A phenylalanine on one helix of the target, an HPt domain-containing protein from Eubacteriales, sits at the center of this site, with leucine and charged side chains around it. The binder is a 123-residue nanobody that meets it with both framework and CDR residues.

Target sequence: MSRITDELSKYGCDMNTTLERFLGDEDFYEKCLIEMLGDSSFRELGEALEQKNVKAAFESAHTLKGLAANMGLDSMLDIVVELVEPLRNGMIDGLSPTYERLIAEKKTYDNIVNG

Starting nanobody: EVQLVESGGGLVKPGGSLRLSCAASGFPISNEVMAWFRQAPGKEREFVSAIFSSGSIYYADSVKGRFTISRDNAKNSLYLQMNSLRAEDTAVYYCAALLTVPGDDLNRQVAVWGQGTLVTVSS

Structure prediction before any mutation:
């Protein structure tokens, strides 16, 4: 295992299952992870929540849900689901604390990647 | 039908160059993660290069500075320019795509593979 994969496993991610989606290739996975963590949807979600723009917030959260699921970032996925479900139903108020938890979790993964 | 077809492989001397092509059908490559992998005899398949829908490009360390990935969206084709070839570059080269599963609530992706094209670098 690479350093990043090993640290993700220690953080609780199921890397055996996750790497199967990336052809068992840790190098490819890491490039995809770097790209995902730089996705503009993290910022765009915050902006949409602040503007009370339910459609834009849902689109950003739904994008992040797919990215977190594909990359096997289970703790992030759990938080994003808490955003997606209210937004799917047109409910946007009171989501800022959950968004703050998402950004804190993203920072944890950023630190693993940057080591 | 979704399909990737590689071409351009062949025998080349060390220090030589080859350009691989991958023709995609059934989906627009501009929207997907496109990648090259290779598998040397008796070894596991390994990542070579990827280009993302954003335009971001990544290389394995072993090929940086020698290989260049590119795409032509009008021809729906992916390319790998391989320069300064070495014996250790001998492998079957595969085109791959990560496609989003339509209608999937988790937006899961699946890999699609080409058949491969053989590159042999030998004196």
């Amino acid at each position: 295992m690479s350093r990043i994969t090993d640290e993700l496993s220690k953080y609780g991610c199921d890397m055996n299952t996750t790497l199967e989606r990336f052809l068992g290739d840790e190098d490819f996975y890491e490039k995809c992870l770097i790209e995902m963590l730089g996705d503009s949807s993290f910022r765009e979600l915050g902006e949409a929540l602040e503007q009370k723009n339910v459609k834009a917030a849902f689109e950003s959260a739904h994008t992040l849900k797919g990215l977190a699921a594909n990359m096997g970032l289970d703790s992030m996925l759990d938080i994003v689901v808490e955003l997606v479900e209210p937004l799917r139903n047109g409910m946007i108020d009171g989501l800022s604390p959950t968004y703050e938890r998402l950004i804190a979790e993203k920072k944890t993964y950023d630190n693993i990647v940057n080591g | 039908e979704v399909q990737l077809v590689e071409s351009g492989g062949g025998l080349v001397k060390p220090g030589g160059s080859l350009r691989l092509s991958c023709a995609a059908s059934g989906f627009p490559i501009s929207n997907e993660v496109m990648a090259w992998f290779r598998q040397a005899p008796g070894k596991e398949r390994e990542f070579v290069s990827a280009i993302f829908s954003s335009g971001s490009i990544y290389y394995a360390d072993s090929v940086k500075g020698r290989f260049t990935i590119s795409r032509d969206n009008a021809k729906n084709s992916l390319y790998l320019q391989m320069n300064s070839l070495r014996a250790e570059d001998t492998a079957v080269y595969y085109c791959a795509a990560l496609l989003t599963v339509p209608g999937d609530d988790l937006n899961r992706q699946v890999a699609v593979w080409g058949q491969g094209t053989l590159v042999t670098v030998s004196s």

That phenylalanine is the target's F28. Numbering runs sequentially along each chain and follows no antibody scheme. All structures and effects on binding here are computational judgments of a predicted interface, with nothing measured. Each candidate is compared with the template, the best design so far, which is initially the starting nanobody.

## Candidate 1: D105N

Does D105N make the nanobody a weaker binder? Yes, it is predicted to be weaker. In CDR3, D105 forms salt bridges with the target's K65 and R88, whereas asparagine makes no lasting contact. The two side chains are similar in size, so the lost charge probably explains the drop in this template.

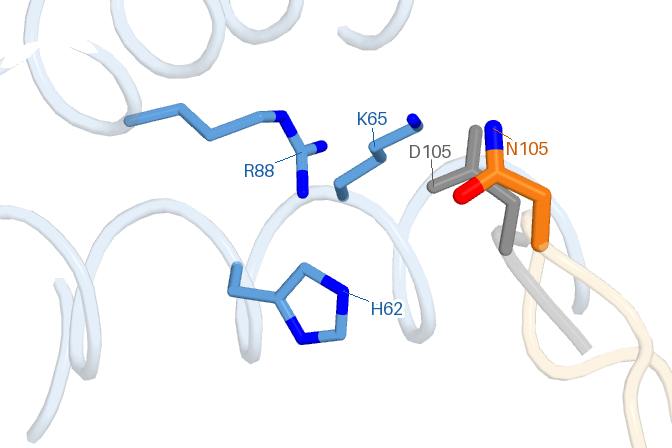
D105N near H62, K65 and R88, with the old side chain gray, the new one orange and target residues blue. These views use one predicted model apiece and draw its polar contacts as dashes; the discussion ignores those that don't recur across predictions.

## Candidate 2: Y58N

What is the expected outcome of Y58N? Probably diminished binding. Y58 in CDR2 lies against the target's K31 and E35 and hydrogen bonds to E35. With asparagine, the complex cannot be modelled reliably. The shorter side chain plausibly lacks the ring's surface and reach.

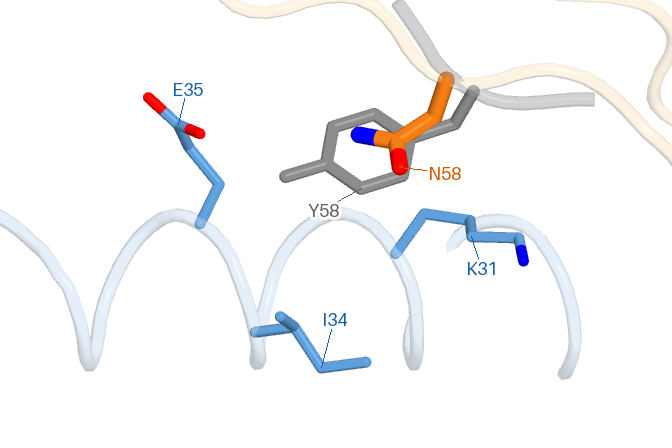
Y58N beside the target's K31, I34 and E35.

## Candidate 3: S56K

Would S56K bind better or worse than the template? Worse, by prediction. The CDR2 serine hydrogen bonds to the target's E35, while lysine only rests against it. An opposite charge apparently does not make up for a well-placed hydroxyl.

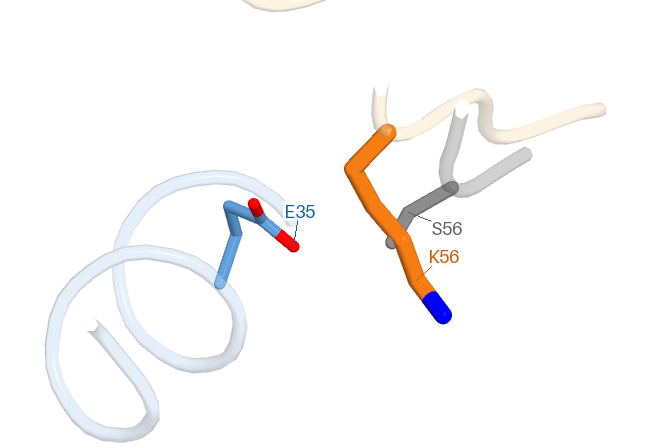
S56K beside the target's E35.

## Candidate 4: L106H

Is L106H an upgrade? No, it is modelled as more of a sidegrade, and the template stays. L106 in CDR3 grazes the target's K65, G66 and A69, and histidine just brushes G66, A69 and N70. Such light contact may leave little to gain or lose.

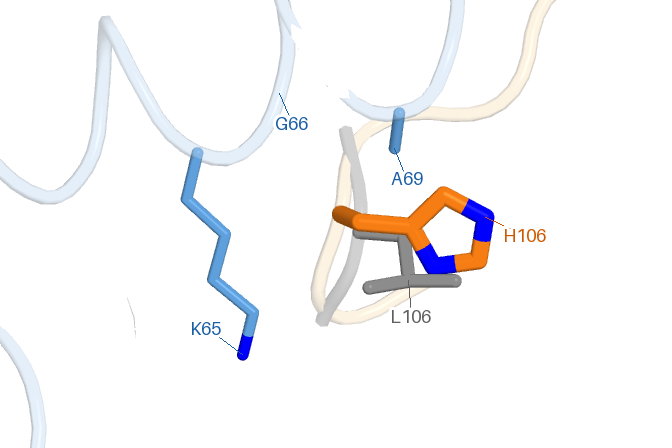
L106H near the target's K65, G66 and A69.

## Candidate 5: A50W

Does A50W hold the target more tightly? Seemingly not; its predicted grip loosens greatly. The small A50 of CDR2 sits against the target's F28, and the tryptophan version has no dependable placement. A bulky indole probably crowds the space that F28 occupies.

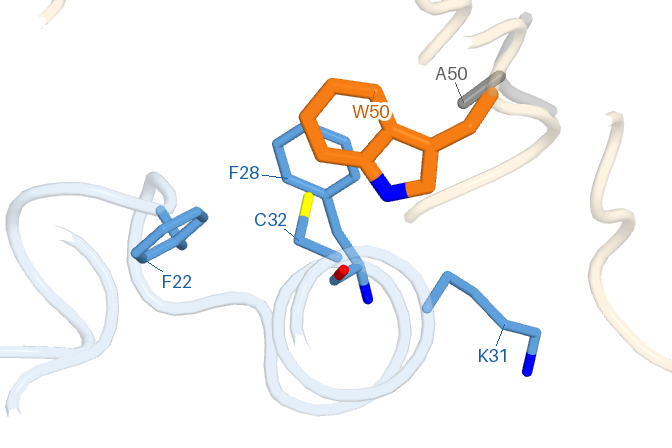
A50W laid onto the template's pose, with the target's F22, F28, K31 and C32.

## Candidate 6: Q109E

Does Q109E still hold the target as well as before? Yes, about as well in the model, and it is not adopted. Either side chain at this CDR3 position leans on the target's N70, and the backbone hydrogen bond to N70 persists. The binder's Y58 stops packing against the target's E35, at no evident cost.

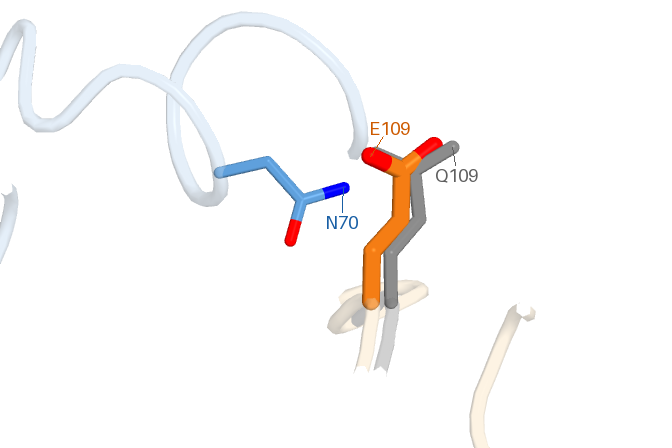
Q109E beside the target's N70.

## Candidate 7: S54K

Does S54K weaken the binder? No, predicted binding is essentially unchanged, so serine stays. This CDR2 position trades a hydrogen bond to the target's E35 for a salt bridge with its D39. The binder's R108 also comes near the target's like-charged R21. The gain and the costs may cancel.

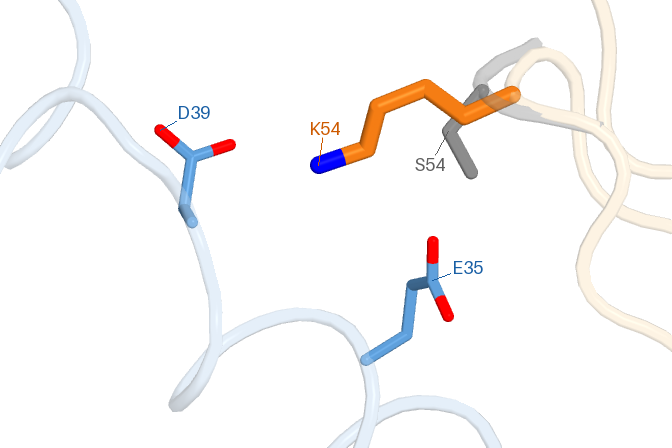
S54K with the target's E35 and D39.

## Candidate 8: D105E

What is expected of D105E? Probably unchanged binding, which leaves the template in place. Glutamate keeps aspartate's salt bridges to the target's K65 and R88. Set beside D105N, this suggests that charge matters more than length in this version of the loop.

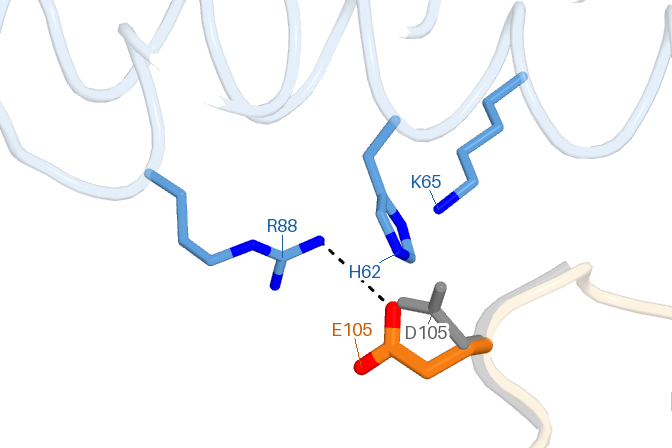
D105E near the target's H62, K65 and R88.

## Candidate 9: F52R

Would F52R bind better or worse than the template? Far worse, according to the prediction. F52 in CDR2 covers the target's C32 and E35, and with arginine no trustworthy arrangement emerges. Despite the nearby acid, this spot seems to suit a nonpolar ring better than a flexible cation.

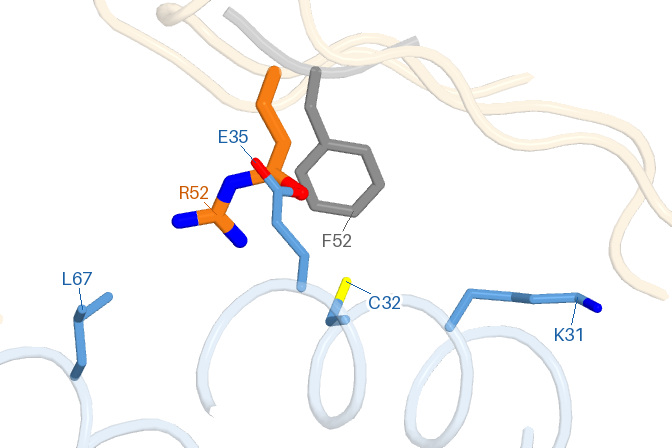
F52R among the target's K31, C32, E35 and L67.

## Candidate 10: L106E

Is L106E a step up? No, it is a predicted step sideways, and leucine stays. Glutamate skims the target's K65 and G66 but no longer A69, and the binder's Y58 loses its packing on the target's E35. Position 106 again looks tolerant.

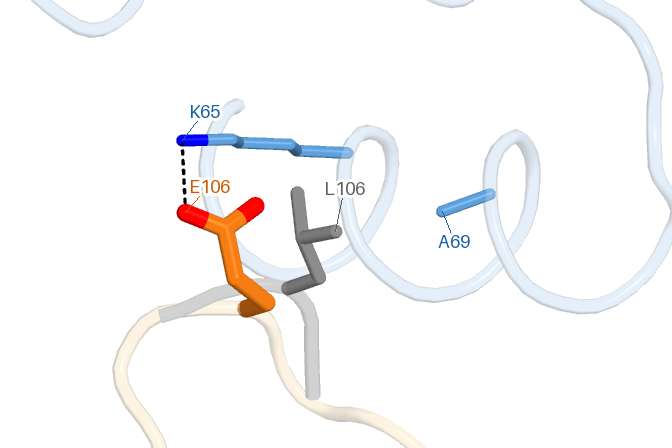
L106E near the target's K65 and A69.

## Candidate 11: G103D

Does G103D hold the target more tightly? Seemingly yes: predicted binding improves, and this becomes the template. Neither residue at this CDR3 position touches the target consistently in this comparison, and the binder's Y58 loses its packing on the target's E35, so the contacts do not explain the gain. Replacing a flexible glycine might steady the loop.

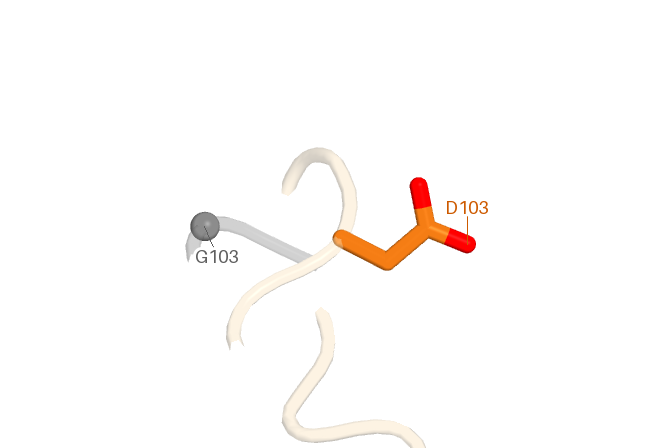
G103D, with the old binder laid onto the new pose and no target residue close enough to draw.

## Candidate 12: F52S/N107G

Does F52S/N107G hold on as well as the template? No, it is predicted to hold far less well. In the template, F52 lies on the target's C32 and E35, and N107 in CDR3 has a backbone hydrogen bond with the target's N70. The candidate cannot be placed with confidence. Losing the ring is a plausible cause, but glycine could also loosen CDR3.

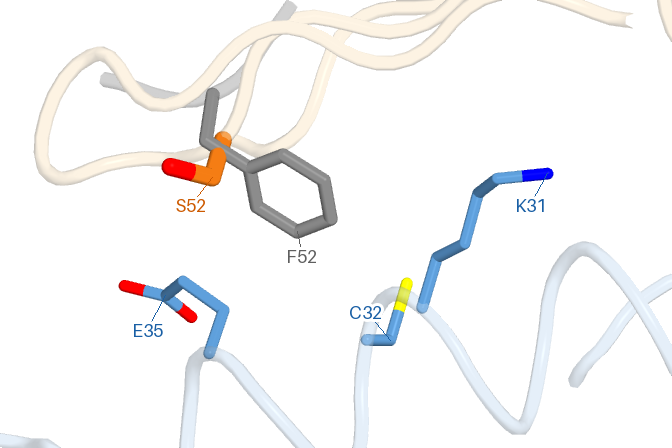
F52S with the target's K31, C32 and E35.

## Candidate 13: F52Y/S54G

Does F52Y/S54G make a weaker binder? Yes, much weaker by prediction. F52's packing on the target's C32 and E35 and S54's hydrogen bond to E35 give way to an uncertain complex. Tyrosine's hydroxyl may fit poorly, or glycine may unsettle CDR2; the two effects cannot be separated.

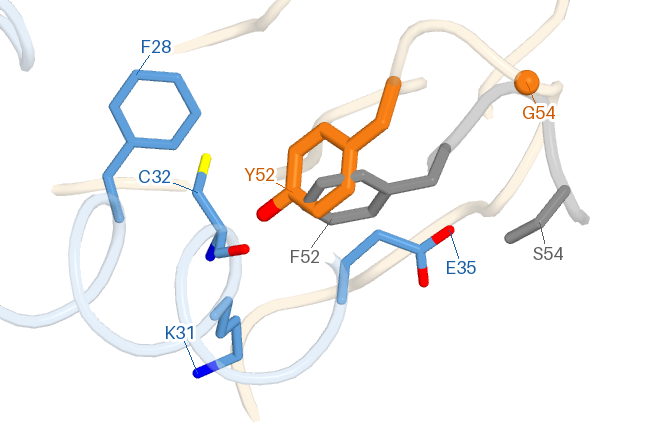
F52Y/S54G with the target's F28, K31, C32 and E35.

## Candidate 14: Q109L

What is the expected outcome of Q109L? Probably improved binding, and the change joins G103D in the template. Here glutamine only rests on the target's N70. Leucine keeps that contact, makes a backbone hydrogen bond to N70 and reaches the target's F22, while the binder's D105 gains a backbone hydrogen bond to the target's K65. Since glutamate makes no difference at 109, leucine's nonpolar surface may be what helps.

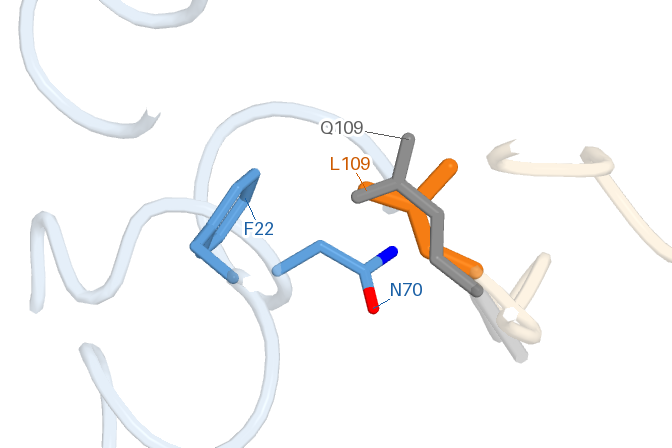
Q109L with the target's F22 and N70.

## Candidate 15: L98R

Would L98R bind better or worse than the template? Far worse, as modelled. L98 in CDR3 nestles against the target's F22 and F28, and arginine leaves the binding geometry unresolved. Burying a long, charged side chain in this hydrophobic patch is probably costly.

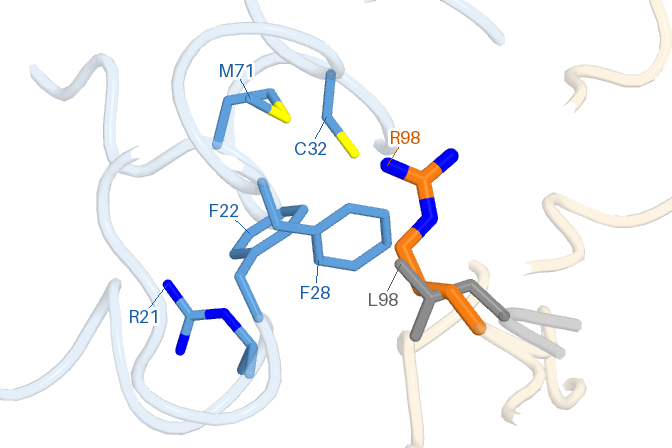
L98R among the target's R21, F22, F28, C32 and M71.

## Candidate 16: S56K

Is S56K an upgrade on the current template? No, a predicted downgrade. Lysine again replaces the hydrogen bond to the target's E35 with simple packing, and the binder's L106 stops resting on the target's A69. The repeat suggests a local preference for serine.

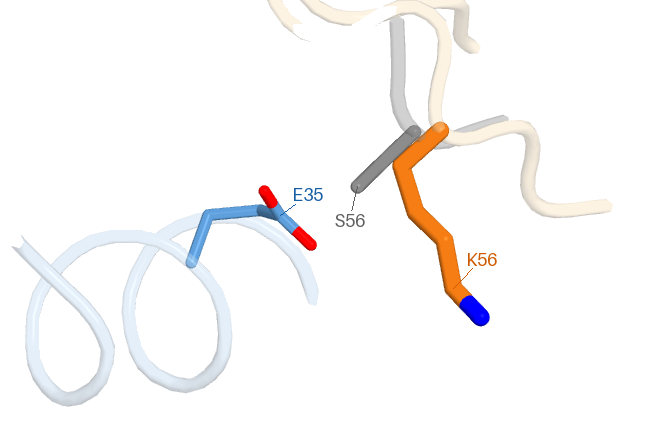
S56K next to the target's E35.

## Candidate 17: D105N/A111M

Does D105N/A111M grip more tightly? Seemingly yes, in the model, and both changes enter the template. N105 keeps the backbone hydrogen bond to the target's K65 and swaps the salt bridge for another hydrogen bond. Also in CDR3, A111 hardly reaches the target's L23, whereas methionine presses on its F28. The binder's L98 and L109 both lose contact with the target's F22.

D105N alone fares worse on the starting nanobody, so the new packing may supply the gain. However, A111M is not tested alone and the template has changed, so the credit stays with the pair.

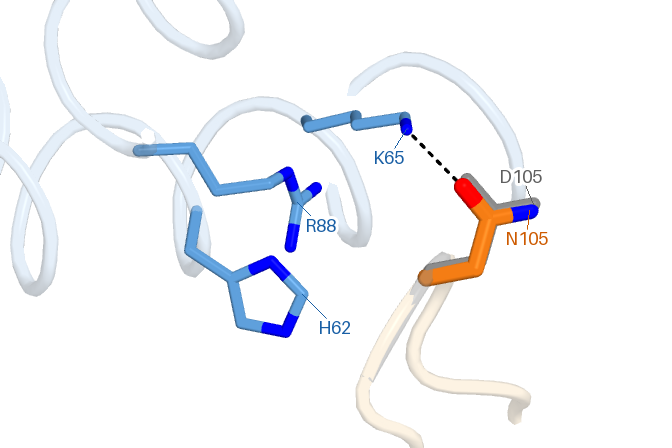
D105N with the target's H62, K65 and R88.

## Candidate 18: D104G

Does D104G still hold the target as well as before? No, its computed hold is far weaker. D104 in CDR3 has a backbone hydrogen bond with the target's R88, and glycine keeps no stable contact. The binder's D103 and N105 also lose their backbone bonds to the target's H62 and K65, and its F52 leaves the target's K31. Added flexibility may disorganize this whole stretch of CDR3.

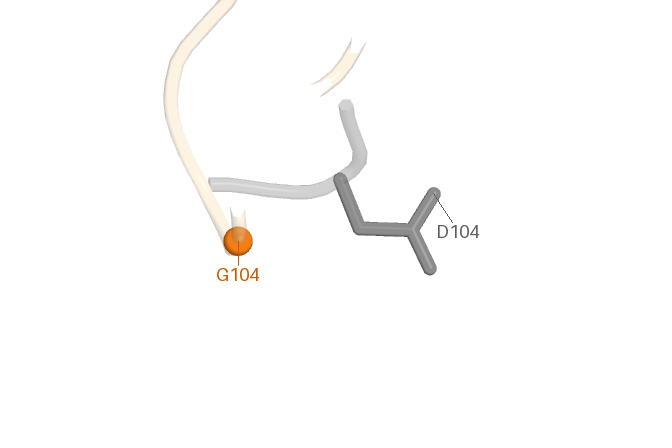
D104G, with the old binder laid onto the new pose and no target residue near enough to draw.

## Candidate 19: D103G

Does D103G weaken the binder? Yes, predicted binding falls sharply. In this template D103 has a backbone hydrogen bond with the target's H62, which disappears with glycine. Together with G103D, this suggests that aspartate helps shape the loop.

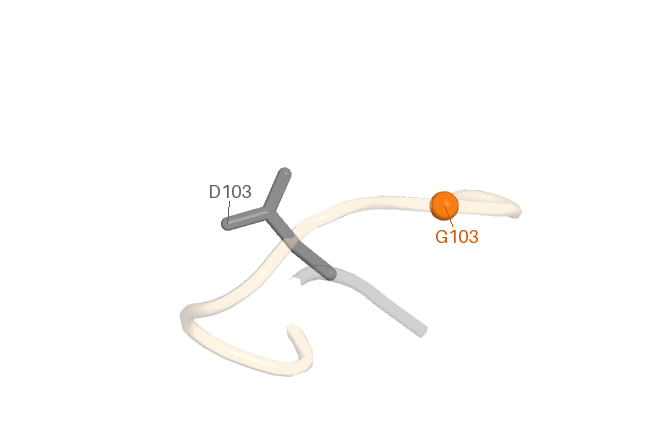
D103G, with no target residue close enough to draw.

## The best design and what the target wants

Candidate 17 is the best overall. It carries G103D/D105N/Q109L/A111M, has a confidently modelled interface, and is predicted to bind far better than the starting nanobody.

Final sequence: EVQLVESGGGLVKPGGSLRLSCAASGFPISNEVMAWFRQAPGKEREFVSAIFSSGSIYYADSVKGRFTISRDNAKNSLYLQMNSLRAEDTAVYYCAALLTVPDDNLNRLVMVWGQGTLVTVSS

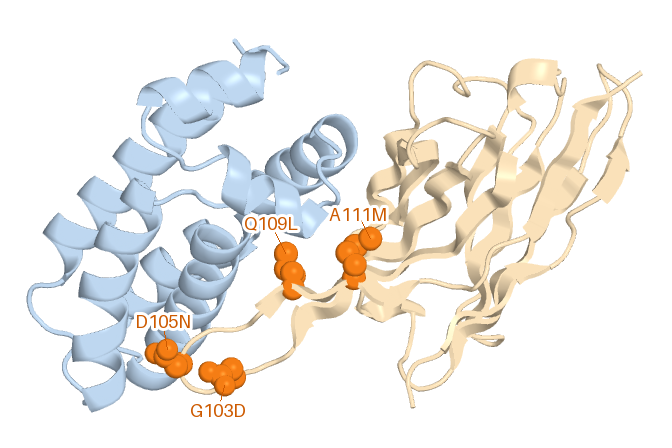
The final complex, with the target pale blue, the binder pale orange and side chains that differ from the start as orange spheres.

The predictions favor a nonpolar cradle for the target's F28, built from the binder's V33, F37, F47, L98 and M111, with F37 and W113 covering the target's L23. They disfavor tryptophan's bulk at binder position 50 and arginine's charge at 98. In CDR2 they favor the rings of F52 and Y58 along the target helix bearing K31, C32 and E35, and a small hydroxyl at 56 to bond with E35. Position 54 also accepts lysine.

In CDR3 they favor leucine at 109 beside the target's N70, and a stretch from 103 to 105 that makes backbone hydrogen bonds with the target's H62, R88 and K65. That means keeping aspartate and avoiding glycine at 103 and 104. Position 105 takes either acid in the starting loop, with asparagine favored only in the later template alongside M111, while 106 tolerates both histidine and glutamate.